The target was a nuclear transport factor 2 family protein from Streptomycetaceae: MPTEEHMRAAMQKYLDALNALDVVGALALFGQGSTVEDPVGSGVAPAIERLPEMFGQIPDGATFVLDTPIRTSHGNAAAMAFTTRVILDGEPIEVRAVDVMEFDDEGWITHMNAYTGPSDVIRGR

The starting binder was a nanobody, numbered sequentially along its chain: EVQLVESGGGVVQPGGSLRLSCAASGSLFNTITAAWYRQAPGKQRELVALIIKKNNTQSADSVKGRFTISRVNAKDTVYLQMNSLRPEDTALYYCYMVKKVGSRDVEYWGQGTLVTVSS

Predicted complex (target, then binder):
Amino acid sequence: MPTEEHMRAAMQKYLDALNALDVVGALALFGQGSTVEDPVGSGVAPAIERLPEMFGQIPDGATFVLDTPIRTSHGNAAAMAFTTRVILDGEPIEVRAVDVMEFDDEGWITHMNAYTGPSDVIRGR
Amino acid sequence: EVQLVESGGGVVQPGGSLRLSCAASGSLFNTITAAWYRQAPGKQRELVALIIKKNNTQSADSVKGRFTISRVNAKDTVYLQMNSLRPEDTALYYCYMVKKVGSRDVEYWGQGTLVTVSS
Repeated sequence: MPTEEHMRAAMQKYLDALNALDVVGALALFGQGSTVEDPVGSGVAPAIERLPEMFGQIPDGATFVLDTPIRTSHGNAAAMAFTTRVILDGEPIEVRAVDVMEFDDEGWITHMNAYTGPSDVIRGR
Repeated sequence: EVQLVESGGGVVQPGGSLRLSCAASGSLFNTITAAWYRQAPGKQRELVALIIKKNNTQSADSVKGRFTISRVNAKDTVYLQMNSLRPEDTALYYCYMVKKVGSRDVEYWGQGTLVTVSS
């Protein structure tokens, strides 16, 4: 079972990879055969396919900032709440999300769910 | 109907070079991700290199400094330049693209081209 320190570090590294558009660095956290549903409702896909696709859609200049400290658990899962700030066609947009990651006993991410709904998109602020 | 056709595979000595090509049947301007994956016998498919955001290129650590992905829009082609080849690079190499088609993102895979690095 991974330690809390390991899970917290992995979540932070994923956030850092988002800010750097570092697909290879993000994938390095995921185990073989791992999956992602981002956002939840879009369908589950292999991480090796979904992360390159998703990172390619991130607008230039987007930033990802934690809203609260990363939360670990009594088990093999951790969560982080964060806000994405981006400017699209001159309009400032904020998107709130919670990522939840599940880990195997060796500390690899096996699945990631990203929770963000239509009300989590904030325009013009 | 986008079709991806890979070419350029073959047999090469260790330390040699190959250049893989992936010809797309359409323009690359609607491509949001282009990538090369490989699958060696008995292993799961792995990402080798990718381009996102038109010119952001990245390579897996196992090939960094040896393999370079590029694209030439005038030729509607994505390339993988493979230098300093090693026996462990032996695999079937697949071209992968994500294209925006209407309001949806659509994934395309090539059929693969075999690279054999023999001692």

All structures and binding outcomes here were predicted by computer, not measured.

The first mutant carried Q58S and ranked far lower than the starting design, which remained the template. In the binder's CDR2 loop, Q58 had hydrogen-bonded to the backbone of target L21, V23 and V24 while resting against D22 and V23. With serine, no reliable binding pose emerged. Its short side chain probably could not reach the backbone groups that the glutamine amide had engaged.

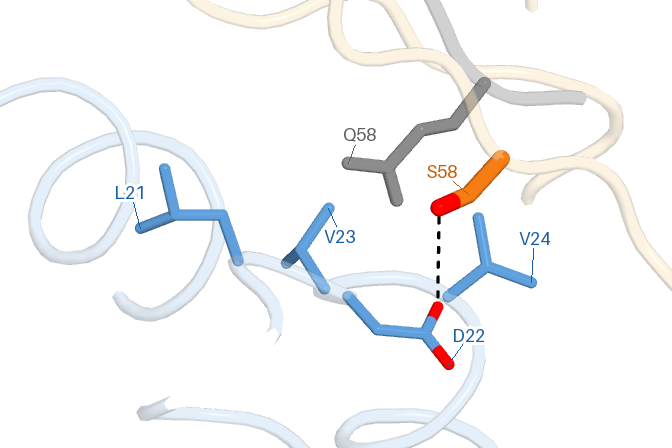
Q58S beside target L21, D22, V23 and V24, with the old side chain gray, the new one orange and target residues blue. Here and below, any dashes link polar atoms that lie close in one sampled model; the text follows the consensus of the predictions, so the two can differ.

N56W, also in CDR2, was predicted to be severely damaging. The asparagine had only grazed target L21, yet the tryptophan mutant could not be placed on the target with confidence. A large indole ring may simply have lacked room here.

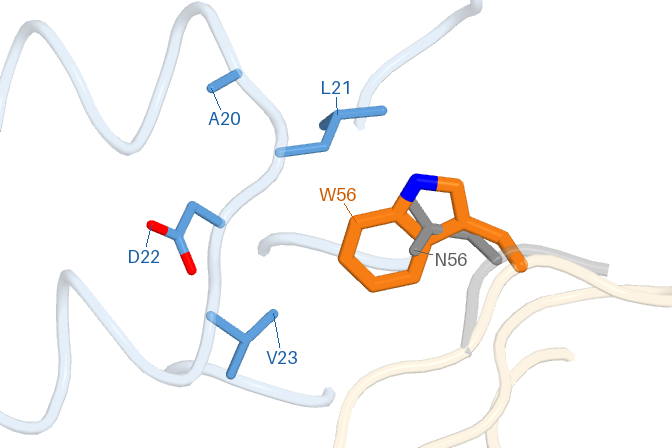
N56W laid onto the template's pose, near target A20, L21, D22 and V23.

The CDR1 edit T33S ranked lower than the template. Threonine had both leaned on target P52 and hydrogen-bonded to its backbone, whereas serine made no lasting contact. Serine keeps the hydroxyl but lacks the methyl group, which suggested that nonpolar contact with the proline mattered.

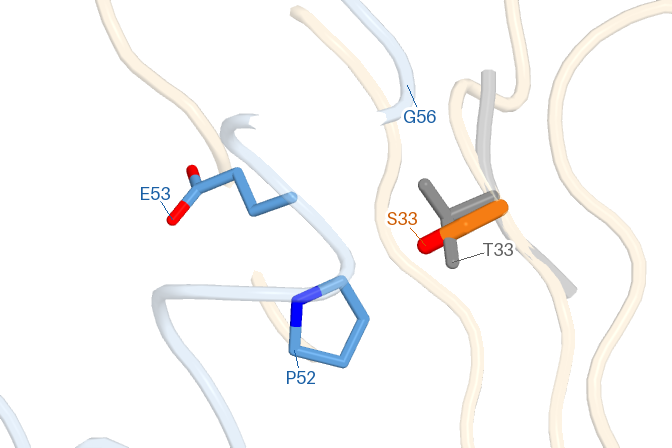
T33S with target P52, E53 and G56.

Together, T57K in CDR2 and D105T in CDR3 were predicted to be advantageous, and both entered the template. Binder position 57 had no steady contact before or after. D105 had hydrogen-bonded to target Q57 but held a negative charge close to target E53. Threonine stayed against Q57 and hydrogen-bonded to E53 instead. Relief of charge repulsion was a plausible cause, although neither edit was tested alone.

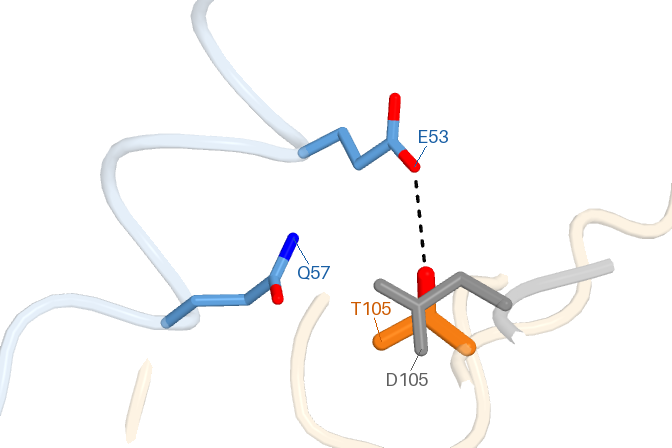
D105T with target E53 and Q57.

A mutant combining I32L and T33K in CDR1 ranked far lower. In the template, binder I32 touched target Q57 and T33 sat against target P52; the mutant had no dependable pose. A long, charged lysine may have been a poor fit beside the proline, but the reshaped side chain at position 32 could also have contributed.

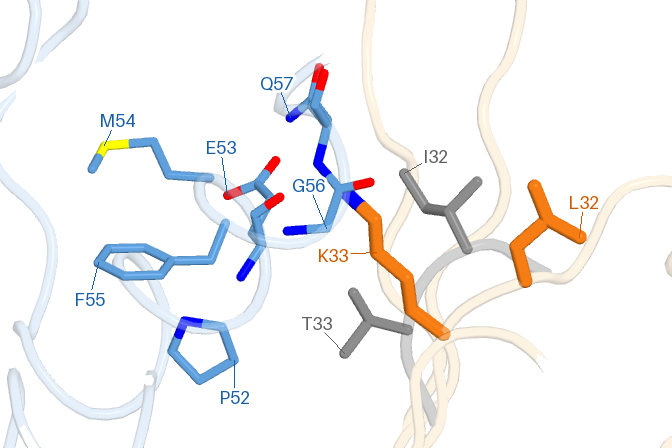
T33K and I32L laid onto the template's pose, along target residues P52 to Q57.

Pairing Q58M in CDR2 with V98M in CDR3 was predicted to be highly damaging. No convincing complex was modelled. Methionine roughly matches glutamine in length but lacks the amide that had bonded to the backbone of target L21, V23 and V24. It is also longer than V98, which had rested on target E53, so lost hydrogen bonds, crowding or both could have been responsible.

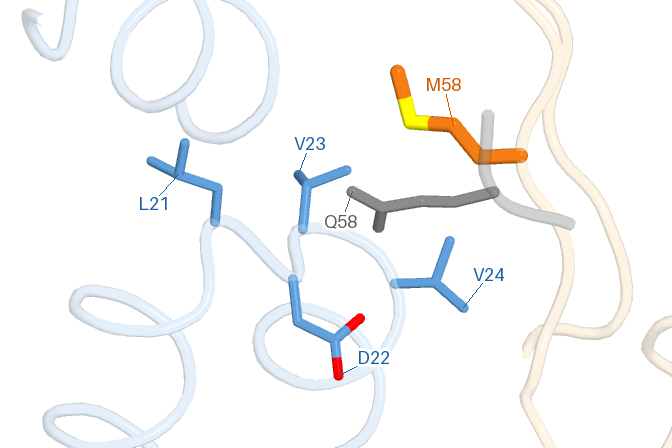
Q58M with target L21, D22, V23 and V24.

The CDR1 edits F29S and T33V ranked higher, and this mutant became the template. Neither residue at binder position 29 engaged the target steadily. Valine gave up the hydrogen bond to target P52 but kept the nonpolar contact. Set beside T33S, this suggested that a small, branched shape counted for more than the hydroxyl, though the gain could not be assigned to valine alone.

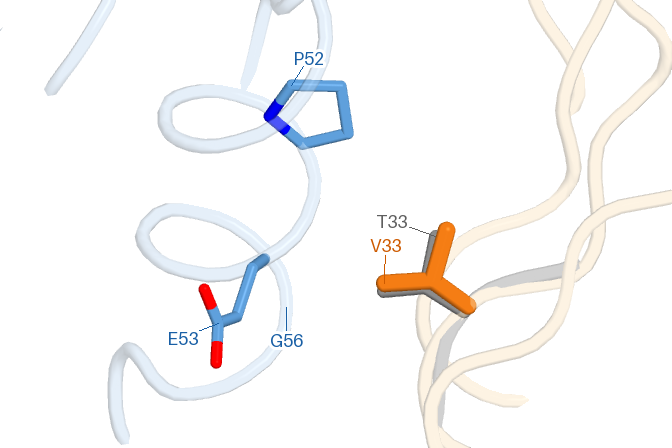
T33V with target P52, E53 and G56.

N30G, again in CDR1, was predicted to be tolerated, leaving the ranking about level. Neither asparagine nor glycine made a persistent contact with the target, consistent with a side chain that contributed little to the interface. The template kept N30.

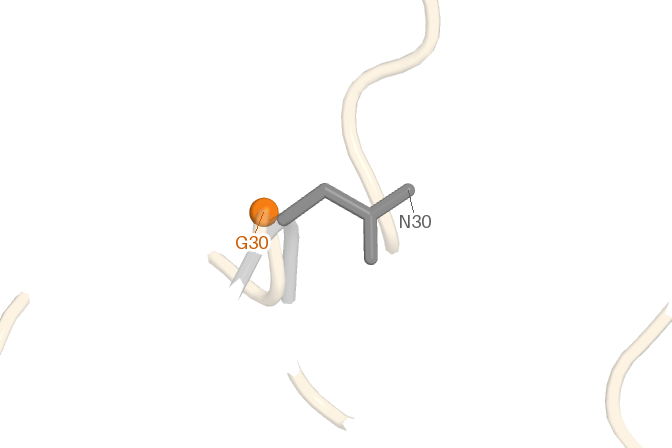
N30G, with no target residue near enough to be drawn.

With E107R in CDR3, the design ranked higher, and the edit was carried forward. Glutamate had sat near two like charges, target E49 and E53. Arginine lay against both and formed salt bridges to them, while binder Y96 gained contact with E49 and binder T105 with E53. The new charge was close to target R50, but turning repulsion into attraction at the two glutamates apparently outweighed that cost.

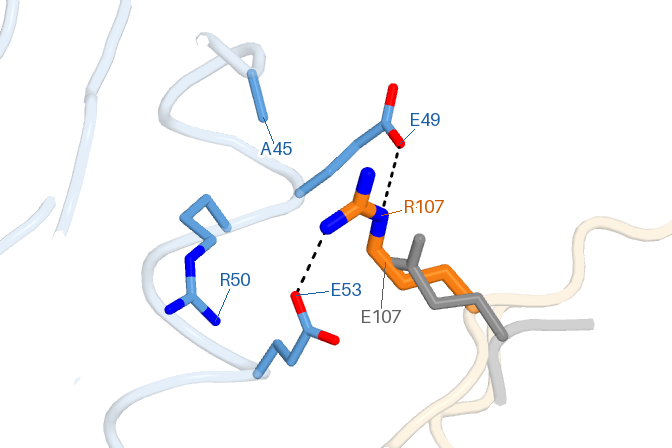
E107R with target A45, E49, R50 and E53.

Combining V33T in CDR1 with R104G in CDR3 made little difference to the ranking, and neither was kept. Threonine recovered its hydrogen bond to the backbone of target P52, while binder position 104 remained without a steady partner. Elsewhere, binder I32 gained contact with target Q57 and binder I52 lost contact with target L21. Both threonine and valine therefore seemed acceptable at position 33, another reason not to credit the earlier gain to valine alone.

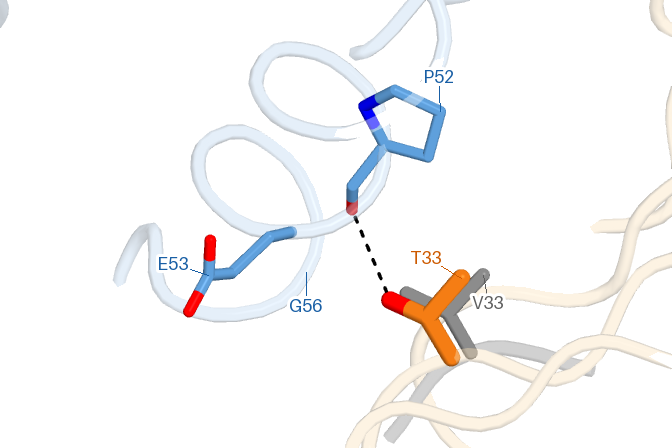
V33T with target P52, E53 and G56.

The mutant bearing N56H in CDR2 and T105N in CDR3 was predicted to be tolerated, but it did not replace the template. Histidine settled against target L21 and hydrogen-bonded to its backbone, and N105 bonded to both target E53 and Q57. Other contacts appeared too, but binder K53 lost its bond to the backbone of target G56, binder Q58 lost its bond to that of L21, and R107 no longer lay snugly against target E49. The gains and losses may have cancelled out.

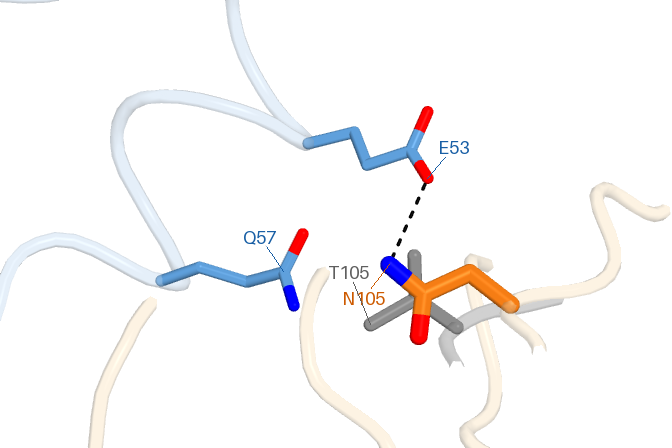
T105N with target E53 and Q57.

Q58N in CDR2, made alongside T105I in CDR3, ranked lower. Asparagine bonded to target D22 and touched V24, but glutamine's backbone hydrogen bonds were gone. Isoleucine stayed against target E53 and Q57 without a hydrogen bond to E53, and binder K53 lost its bond to target G56. Either edit could have hurt, but the results at position 58 all fitted a need for both an amide and glutamine's reach.

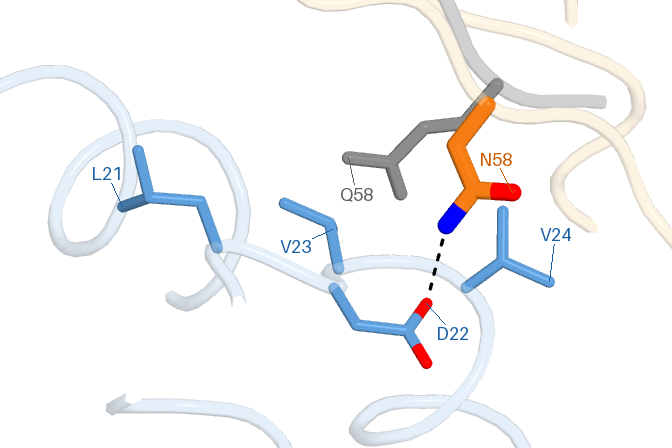
Q58N with target L21, D22, V23 and V24.

Two CDR2 edits, L50F and K53L, were predicted to be strongly damaging. L50 had touched target V23. K53 had lain against target L21, hydrogen-bonded to the backbone of G56 and I58, and formed a salt bridge with D60. The mutant yielded no trustworthy pose. Leucine cannot supply those polar interactions, and phenylalanine may have been too bulky beside V23.

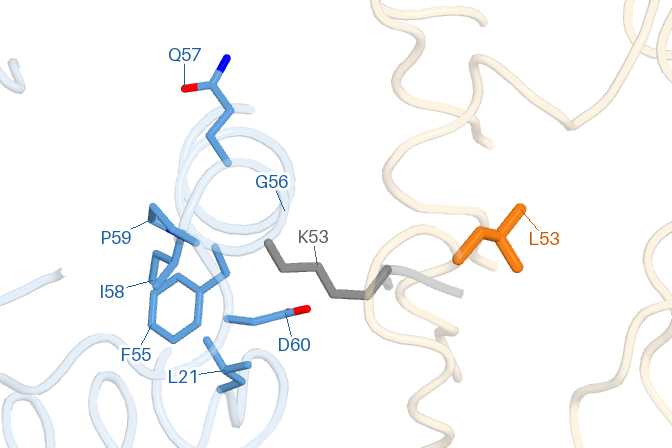
K53L with target L21 and the stretch from F55 to D60.

A mutant with I52L in CDR2 and Y96F in CDR3 ranked about level with the template and was not adopted. Leucine kept contact with target L21 but not F55 or G56. Phenylalanine still rested on target E49, without tyrosine's hydrogen bond to its backbone. Binder K53 also lost its contacts with L21 and G56, while binder K54 gained a salt bridge to target D60 that perhaps compensated.

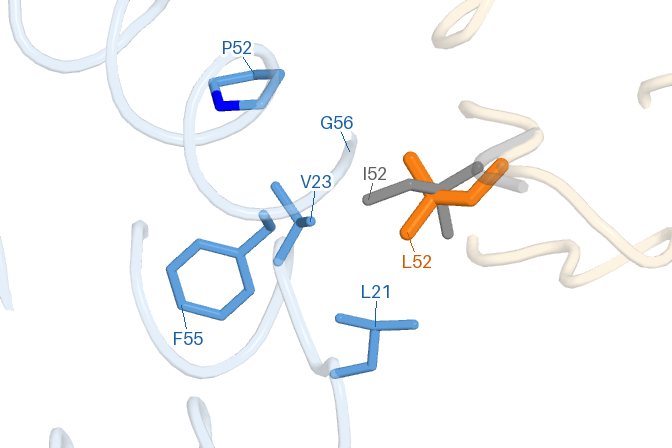
I52L with target L21, V23, P52, F55 and G56.

V33P in CDR1 plus S59A in CDR2 was predicted to be damaging. Proline still touched target P52, and alanine, like serine, only brushed target V24. The backbone of binder I32 gained a hydrogen bond to target Q57, while R107 lost close contact with target E49 and was no longer near R50. These mixed changes did not clearly explain the result.

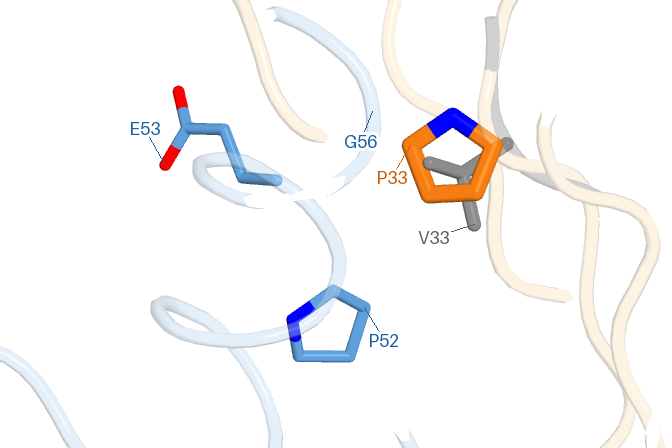
V33P with target P52, E53 and G56.

The CDR2 pair K53L and N56D ranked lower than the template. Leucine merely skimmed target G56 and I58, without lysine's backbone hydrogen bonds, its contact with L21 or its salt bridge to D60. Aspartate, like asparagine, hardly reached target L21. Losing the lysine was the likelier cause, although adding a negative charge near an acidic target may also have cost something.

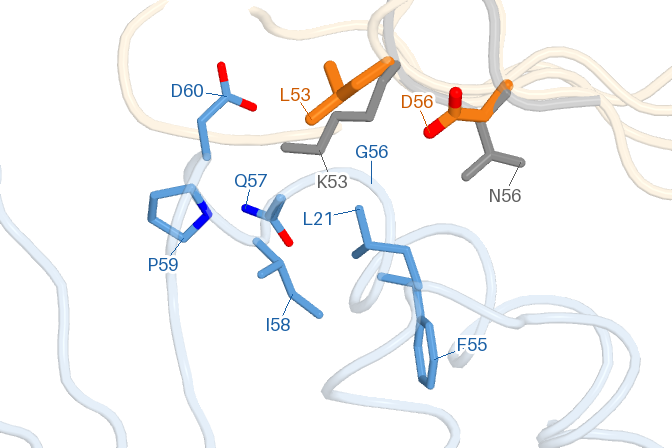
K53L and N56D with target L21 and the stretch from F55 to D60.

The best design carried F29S, T33V, T57K, D105T and E107R. It ranked far higher than the start, and its interface was predicted with confidence.

Its sequence was: EVQLVESGGGVVQPGGSLRLSCAASGSLSNTIVAAWYRQAPGKQRELVALIIKKNNKQSADSVKGRFTISRVNAKDTVYLQMNSLRPEDTALYYCYMVKKVGSRTVRYWGQGTLVTVSS

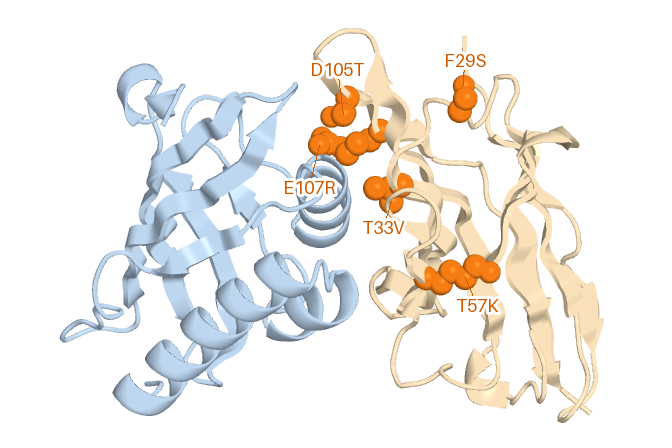
The whole final complex, with the target pale blue, the binder pale orange and side chains that differ from the start as orange spheres.

Against this target, the predictions favored a binder that hydrogen-bonded to exposed backbone and complemented the acidic side chains. In CDR2, that meant glutamine at 58 for the backbone of target L21, V23 and V24, and lysine at 53 for target G56, I58 and D60. In CDR3, it meant arginine at 107 facing target E49 and E53, the only gain traced to a single edit, and a neutral polar residue such as threonine or asparagine at 105. Binder position 33 suited a small, branched valine or threonine against target P52. Binder L50, I52, Y96 and V98 added close contacts, as did the framework residues Y37, Q44, R45, L47 and W109, which were never varied.

The predictions argued against acidic side chains facing target E49 and E53, against shortening binder Q58 or removing its amide, and against serine at 33 or tryptophan at 56. Less certainly, because they came only in paired edits, they also disfavored leucine at binder position 53, lysine or proline at 33, and larger side chains at 50 and 98.